The binder covers a largely hydrophobic surface of DNA polymerase subunit beta from Acidianus, formed by two helices and a loop leading into a strand, with charged residues along the rim.

Target sequence, possibly a single domain: MAEDLIRRLEELVSKYDFMFSDFVEKYKTEFPKSTLILFGSRGRGTNRPSSDFDLLSIFERVEDRFLLASKILSLSPFLPIDIIVITKDELKERIIMQMLKEGCKSVYDGLSLNLCK

Starting binder, a helical miniprotein: PPKYTDDQVEKVHQMMVAIMNFFKLVRIALKSKNPEEKIKEAKKIYKKTIKGLVPPKNVEKVMDYLEEAYDDIGEDAEKEEKIVDKLVEYLN

Here is the predicted structure of the unmutated complex.
Amino acid sequence: MAEDLIRRLEELVSKYDFMFSDFVEKYKTEFPKSTLILFGSRGRGTNRPSSDFDLLSIFERVEDRFLLASKILSLSPFLPIDIIVITKDELKERIIMQMLKEGCKSVYDGLSLNLCK
Amino acid sequence: PPKYTDDQVEKVHQMMVAIMNFFKLVRIALKSKNPEEKIKEAKKIYKKTIKGLVPPKNVEKVMDYLEEAYDDIGEDAEKEEKIVDKLVEYLN
Repeated sequence: MAEDLIRRLEELVSKYDFMFSDFVEKYKTEFPKSTLILFGSRGRGTNRPSSDFDLLSIFERVEDRFLLASKILSLSPFLPIDIIVITKDELKERIIMQMLKEGCKSVYDGLSLNLCK
Repeated sequence: PPKYTDDQVEKVHQMMVAIMNFFKLVRIALKSKNPEEKIKEAKKIYKKTIKGLVPPKNVEKVMDYLEEAYDDIGEDAEKEEKIVDKLVEYLN
């Protein structure tokens, strides 16, 4: 039955918080000189269990945004991550600051930026 | 009794996440200087992920089907059940 299938898929979603914790540990190991911010509905605490993980990954310098994004996503290929890769200088951008003001959580702060109070 | 095993449901869910993540990489690639090259790389990552989930004979079939069905994933229970039925077929 279609409704039973949806319930079972939602039960798999209950593993997302554990999978995210595991992802963050892998991320810290691979990208120690970076800062990782959870924003969007999960950063605000208004998310549904199935919501994407909206992540902002901040580096001093970025040569290839696609390459970094692909490496980050590959750390947990079965977690629905929506990644934005920026430089520290791009934090000045009004759109980025507005996203953070709406609510966020600093899940790893290797650059000591102290965002998301 | 459930129509699908827990393993079948889990693998189908993983395929759905794989296509979602593929299109997220495509979106980033399209903003890049060399989008065609990066889309090919995103496709290789997607293929590697699907290779871990289905028999080799079905890898391309699943990839093609997921790309076709993407807009219907999560739309309603009946569309999703049809997608799941097809994907379960490809596990063998």

Every structure and outcome here reflects a computer prediction, and none comes from an experiment. Edits are always in the binder. Each variant is compared with the reference, the best design so far.

What happens with K24Y, L25Y, S32I and A77I? Binder K24 pairs with target D52 and hydrogen-bonds to the target backbone at I81, while L25 nestles among target F66, A69, S70 and L73. S32 grazes target F66, and A77 meets target A2. The variant comes out far behind in the prediction, with no reliable placement. Lost charge pairing and crowding at position 25 are plausible causes.

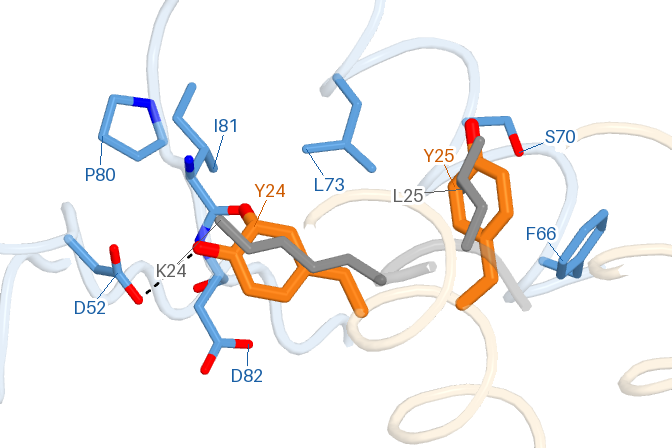
K24Y and L25Y near target D52, F66 and L73, with old side chains gray, new ones orange and target residues blue. In every panel, a dashed line is a polar contact in that particular model; the text counts only contacts that most of the models share.

How do D6E, V9L, I45Q and E81D fare? Binder D6 and V9 engage target R8, I45 brushes target S70 and S74, and E81 contacts target A2 and L5. Computed binding goes down. Q45 gains a hydrogen bond to target S70 and L9 reaches target L5, but E6 trades a salt bridge for likely repulsion from target E11. The shorter D81 also loses a hydrogen bond to the target backbone.

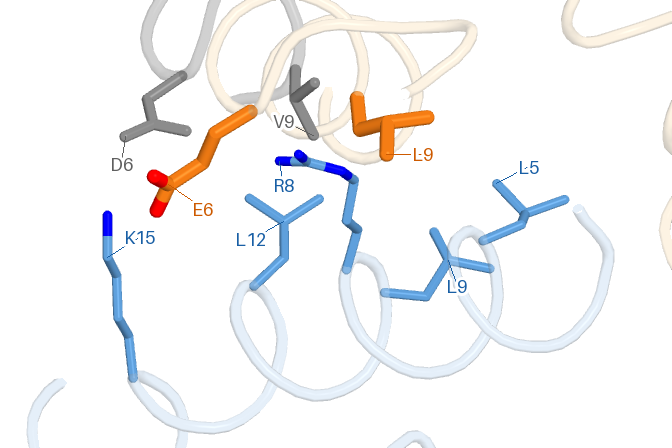
V9L and D6E beside target L5, R8 and L12.

What about L25F with E81K? The leucine fills the spot between target F66 and L73, and the glutamate rests on target A2 and L5. The pair is predicted to destabilize the complex severely, leaving its arrangement uncertain. The ring may be too bulky, or the charge reversal unwelcome.

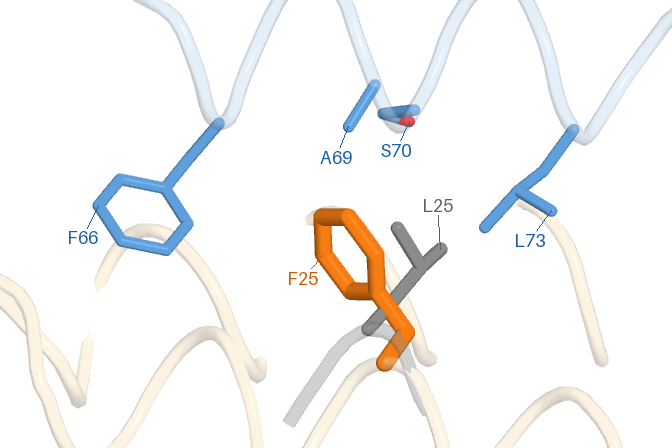
L25F among target F66, A69, S70 and L73.

What follows from E41Y and E80L? Binder E41 lies against target F66, and E80 against target L9. This variant comes out ahead in the prediction and becomes the reference. Y41 spans target F66 and L67, and L80 meets target I6. Removing charges from hydrophobic contacts probably outweighs the lost salt bridge between binder K38 and target D64.

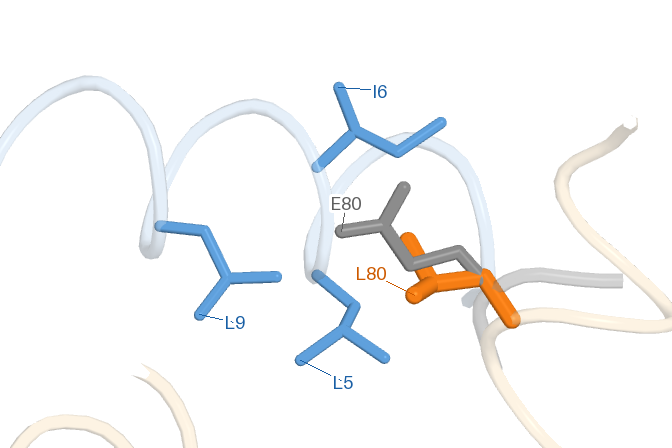
E80L near target L5, I6 and L9.

What do M20K and Y41E do? Binder M20 has no lasting contact, while Y41 covers target F66 and L67. Computed binding holds level, so the reference stays. K20 pairs with target D52, and binder K38 regains target D64. These salt bridges may offset the lost contact with target L67.

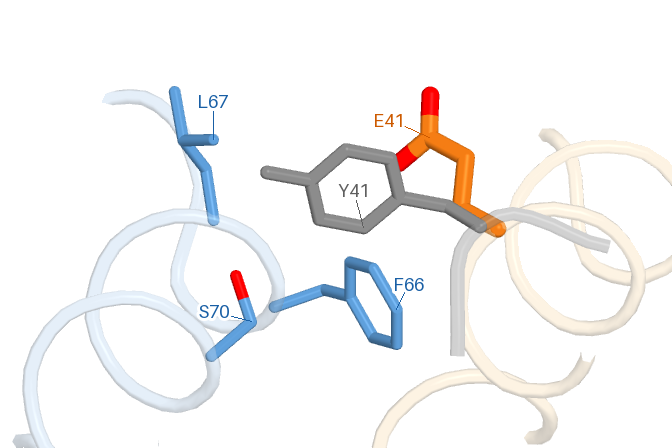
Y41E beside target F66, L67 and S70.

How does the complex respond to D6G, V9A, V17H and K38H? Binder D6 pairs with target R8, and V9 touches target R8 and L9. V17 sits against target F78 and L79, and K38 against target F66. Computed binding drops sharply, and no dependable binding mode emerges. The edits remove a charge partner, trim a nonpolar side chain and put a polar ring against a greasy loop, any of which could hurt.

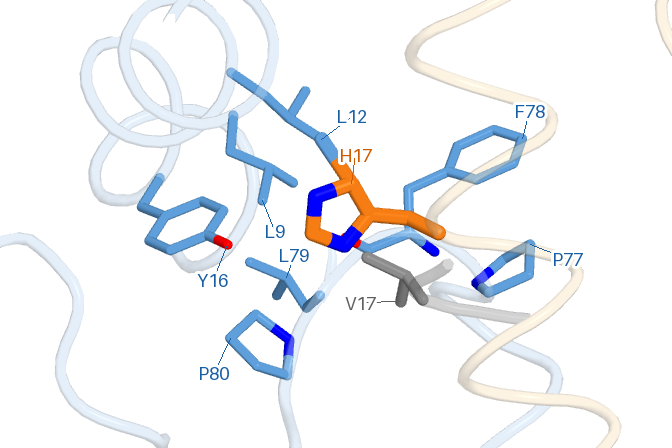
V17H near target P77, F78, L79 and P80.

Where do Q14Y and L53V lead? Both original residues lean on target F78. The prediction puts the variant about even with the reference, which is retained. Both replacements still touch that ring, and binder A18 joins them, while H13 loses packing against target Y16. These positions seem to allow some variation in size.

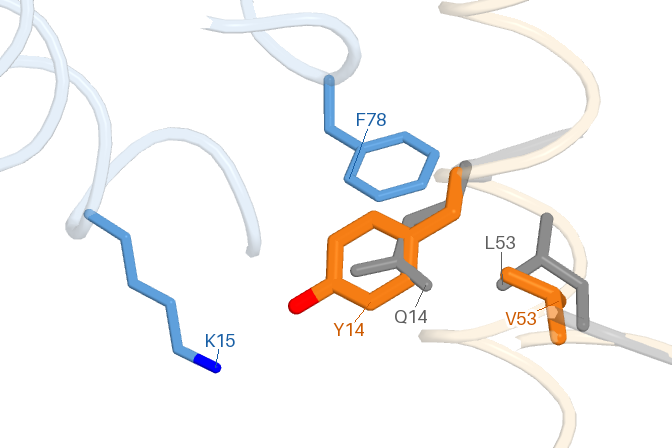
Q14Y and L53V near target K15 and F78.

What comes of Q14M, K51E, Y65L and L80Y? Binder Q14 touches target F78 and L80 touches target I6, while K51 and Y65 make no persistent contact. The set is predicted to destabilize the complex. M14 adds target P77, Y80 shifts to target L5 and L9, and positions 51 and 65 still lack partners. Binder T49 and L53 both lose target F78, which may cost more than the new contacts return.

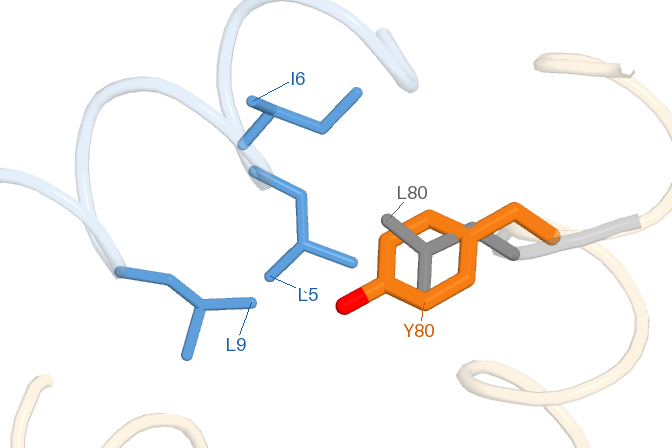
L80Y beside target L5, I6 and L9.

What is the effect of K38L, Y41L, I45N and L80H? Binder K38 and Y41 flank target F66, I45 skims target S70 and S74, and L80 meets target I6. The variant falls far behind in the prediction, without a trustworthy docking position. Reshaping the cover over target F66 while making two nonpolar positions polar may be too disruptive.

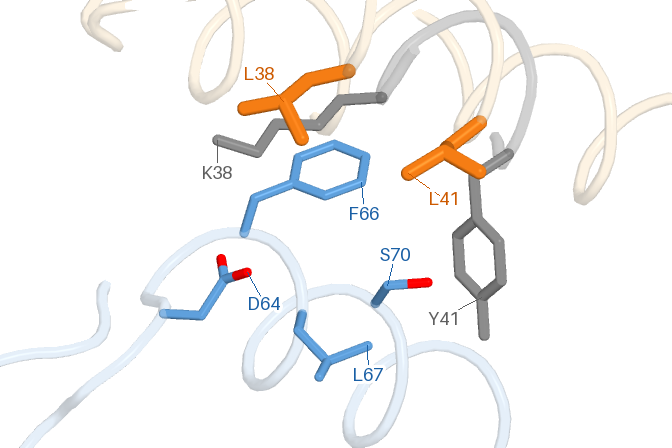
Y41L and K38L around target D64, F66 and L67.

How do L25M and L53M compare with the leucines? Binder L25 contacts target F66, A69, S70 and L73, and L53 contacts target F78. Computed binding declines. M53 keeps its partner, but M25 loses target A69. Flexible, unbranched methionine may fit less snugly, though either edit could be responsible.

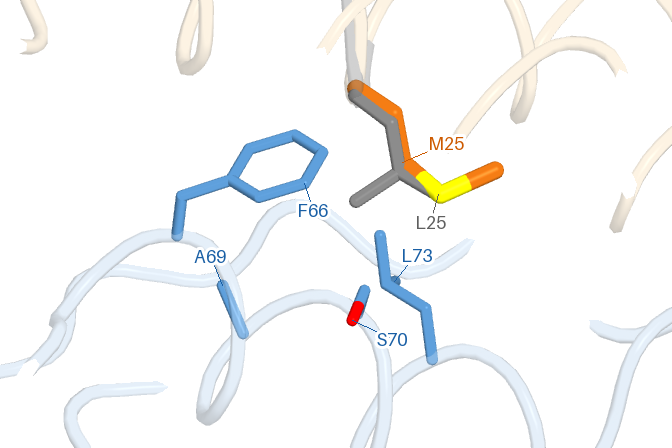
L25M among target F66, A69, S70 and L73.

What happens with Y4R and Q14E? Binder Y4 lies on target L5 and hydrogen-bonds to target R8 through the backbone, while Q14 touches target F78. Predicted stability is essentially unchanged, and neither edit is kept. All these contacts survive, probably because a backbone bond needs no particular side chain and both replacements have carbon stems to pack with.

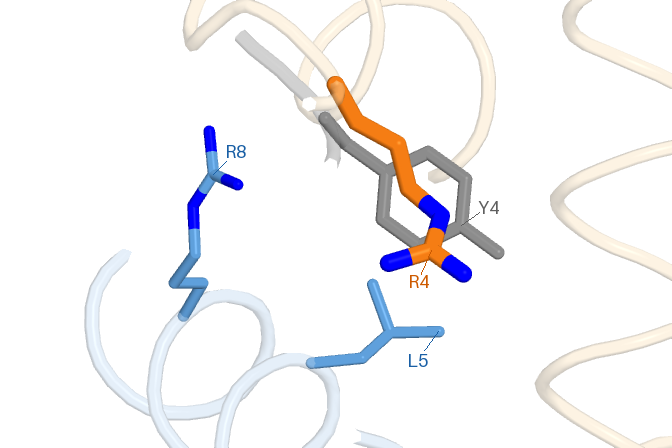
Y4R beside target L5 and R8.

What about I28A together with E81Q? Binder I28 presses on target F66, and E81 on target A2. These edits are predicted to destabilize the complex greatly. A28 hardly reaches target F66, and Q81 only grazes target M1, A2 and L5. Binder L25 also loses target A69, and Y4 comes away from target L5, suggesting looser packing at both ends of the interface.

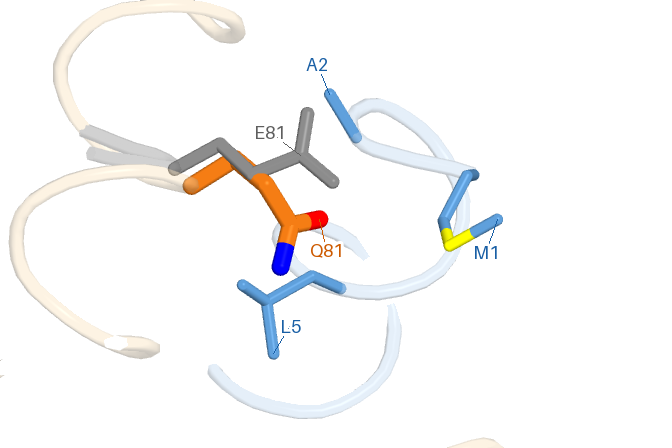
E81Q near target M1, A2 and L5.

How do D6E, V9L, E10V and Q14M turn out? Binder D6 pairs with target R8, and V9 touches target R8 and L9. E10 rests on target L12 and pairs with target K15, while Q14 meets target F78. The variant comes out behind in the prediction. V10 and M14 keep their packing, but L9 retains only target R8, and both salt bridges disappear. Glutamate's extra length apparently misplaces the charge at position 6.

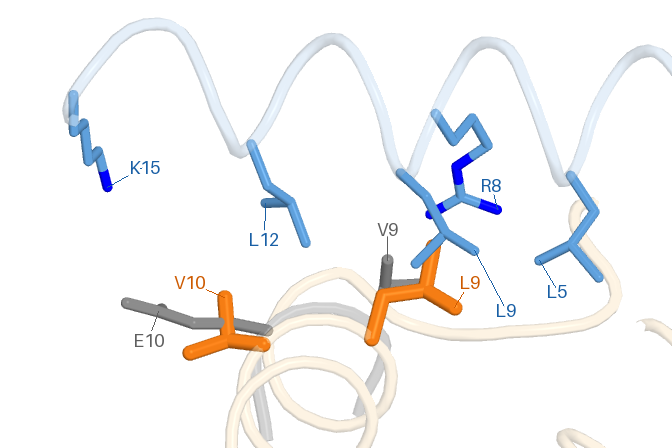
V9L and E10V near target R8, L9, L12 and K15.

What results from E10A, L25V, A77D and E81D? Binder E10 engages target L12 and K15, L25 sits between target F66 and L73, and A77 and E81 touch target A2. Computed binding falls steeply. D77 adds target I6, but A10 loses the salt bridge, V25 reaches only target F66, and D81 merely brushes target L5. The shorter side chains probably leave gaps.

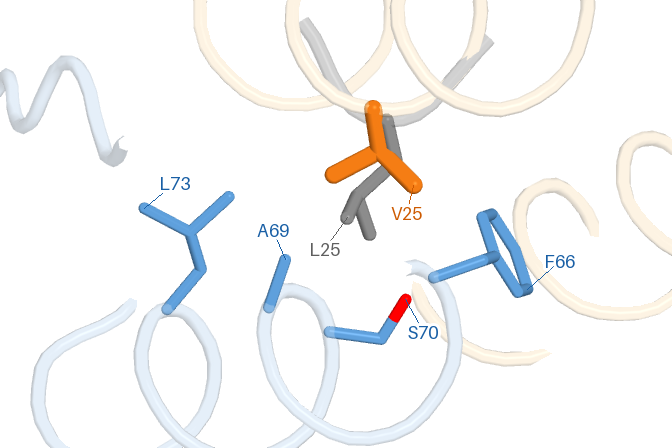
L25V among target F66, A69, S70 and L73.

What do E10Q, L25Y, L53K and V84L bring? Binder E10 pairs with target K15, L25 packs between target F66 and L73, L53 touches target F78, and V84 touches target L5. The prediction places this variant far behind and cannot settle how it binds. Bulk at position 25 is again a suspect, as are the lost salt bridge and the new charge beside target F78.

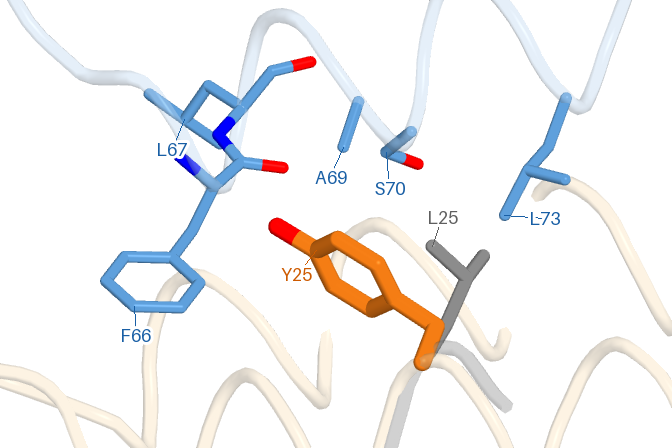
L25Y near target F66, L67, S70 and L73.

How do M20K, E36K, Y41E and T49V fare? Binder M20 and E36 have no regular partners, Y41 covers target F66 and L67, and T49 touches target F78. The combination is predicted to stabilize the complex and becomes the reference. K20 pairs with target D52, E41 keeps target F66, and V49 contacts target P77 and F78. Since M20K with Y41E was neutral earlier, the gain probably involves the other edits. Swapping threonine's hydroxyl for a methyl suits the hydrophobic loop, although K36, which makes no steady contact, could help indirectly.

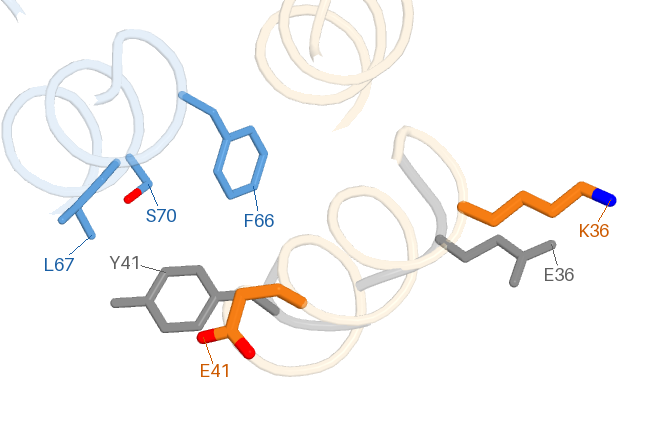
Y41E and E36K, shown with target F66, L67 and S70.

That variant is the overall best, far ahead of the start in the prediction and with a confidently modelled interface. It carries M20K, E36K, T49V and E80L, with position 41 back to glutamate.

Final binder: PPKYTDDQVEKVHQMMVAIKNFFKLVRIALKSKNPKEKIKEAKKIYKKVIKGLVPPKNVEKVMDYLEEAYDDIGEDAEKLEKIVDKLVEYLN

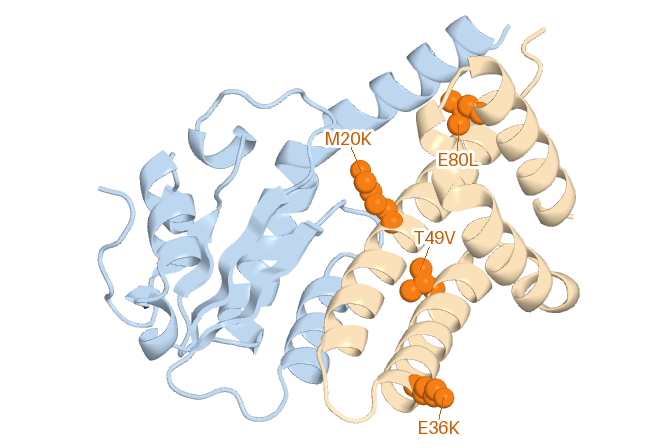
The whole final complex, with the target pale blue, the binder pale orange and side chains that differ from the start as orange spheres.

The predictions favor a binder that closely covers target F66 and F78. Around target F66, they favor leucine at binder position 25 and isoleucine at 28. Every variant with a larger, smaller or more flexible residue at 25 falls behind, though always alongside other edits. Around target F78, nonpolar side chains at binder positions 17, 49 and 53 fit well, while 14 is more permissive. Near the target's first helix, the favored design keeps binder V9 and V84 and has leucine at 80, although that leucine makes no steady contact in the final model.

The predictions also favor precise polar partners: binder D6 for target R8, K20 and K24 for target D52, and K38 for target D64, with binder N21 and K24 hydrogen-bonding to the target backbone. Changes to avoid, judging from combined edits, are reshaping binder L25, shrinking I28, replacing D6, E10 or E81, and putting polar groups at positions 17 and 53 against the hydrophobic loop.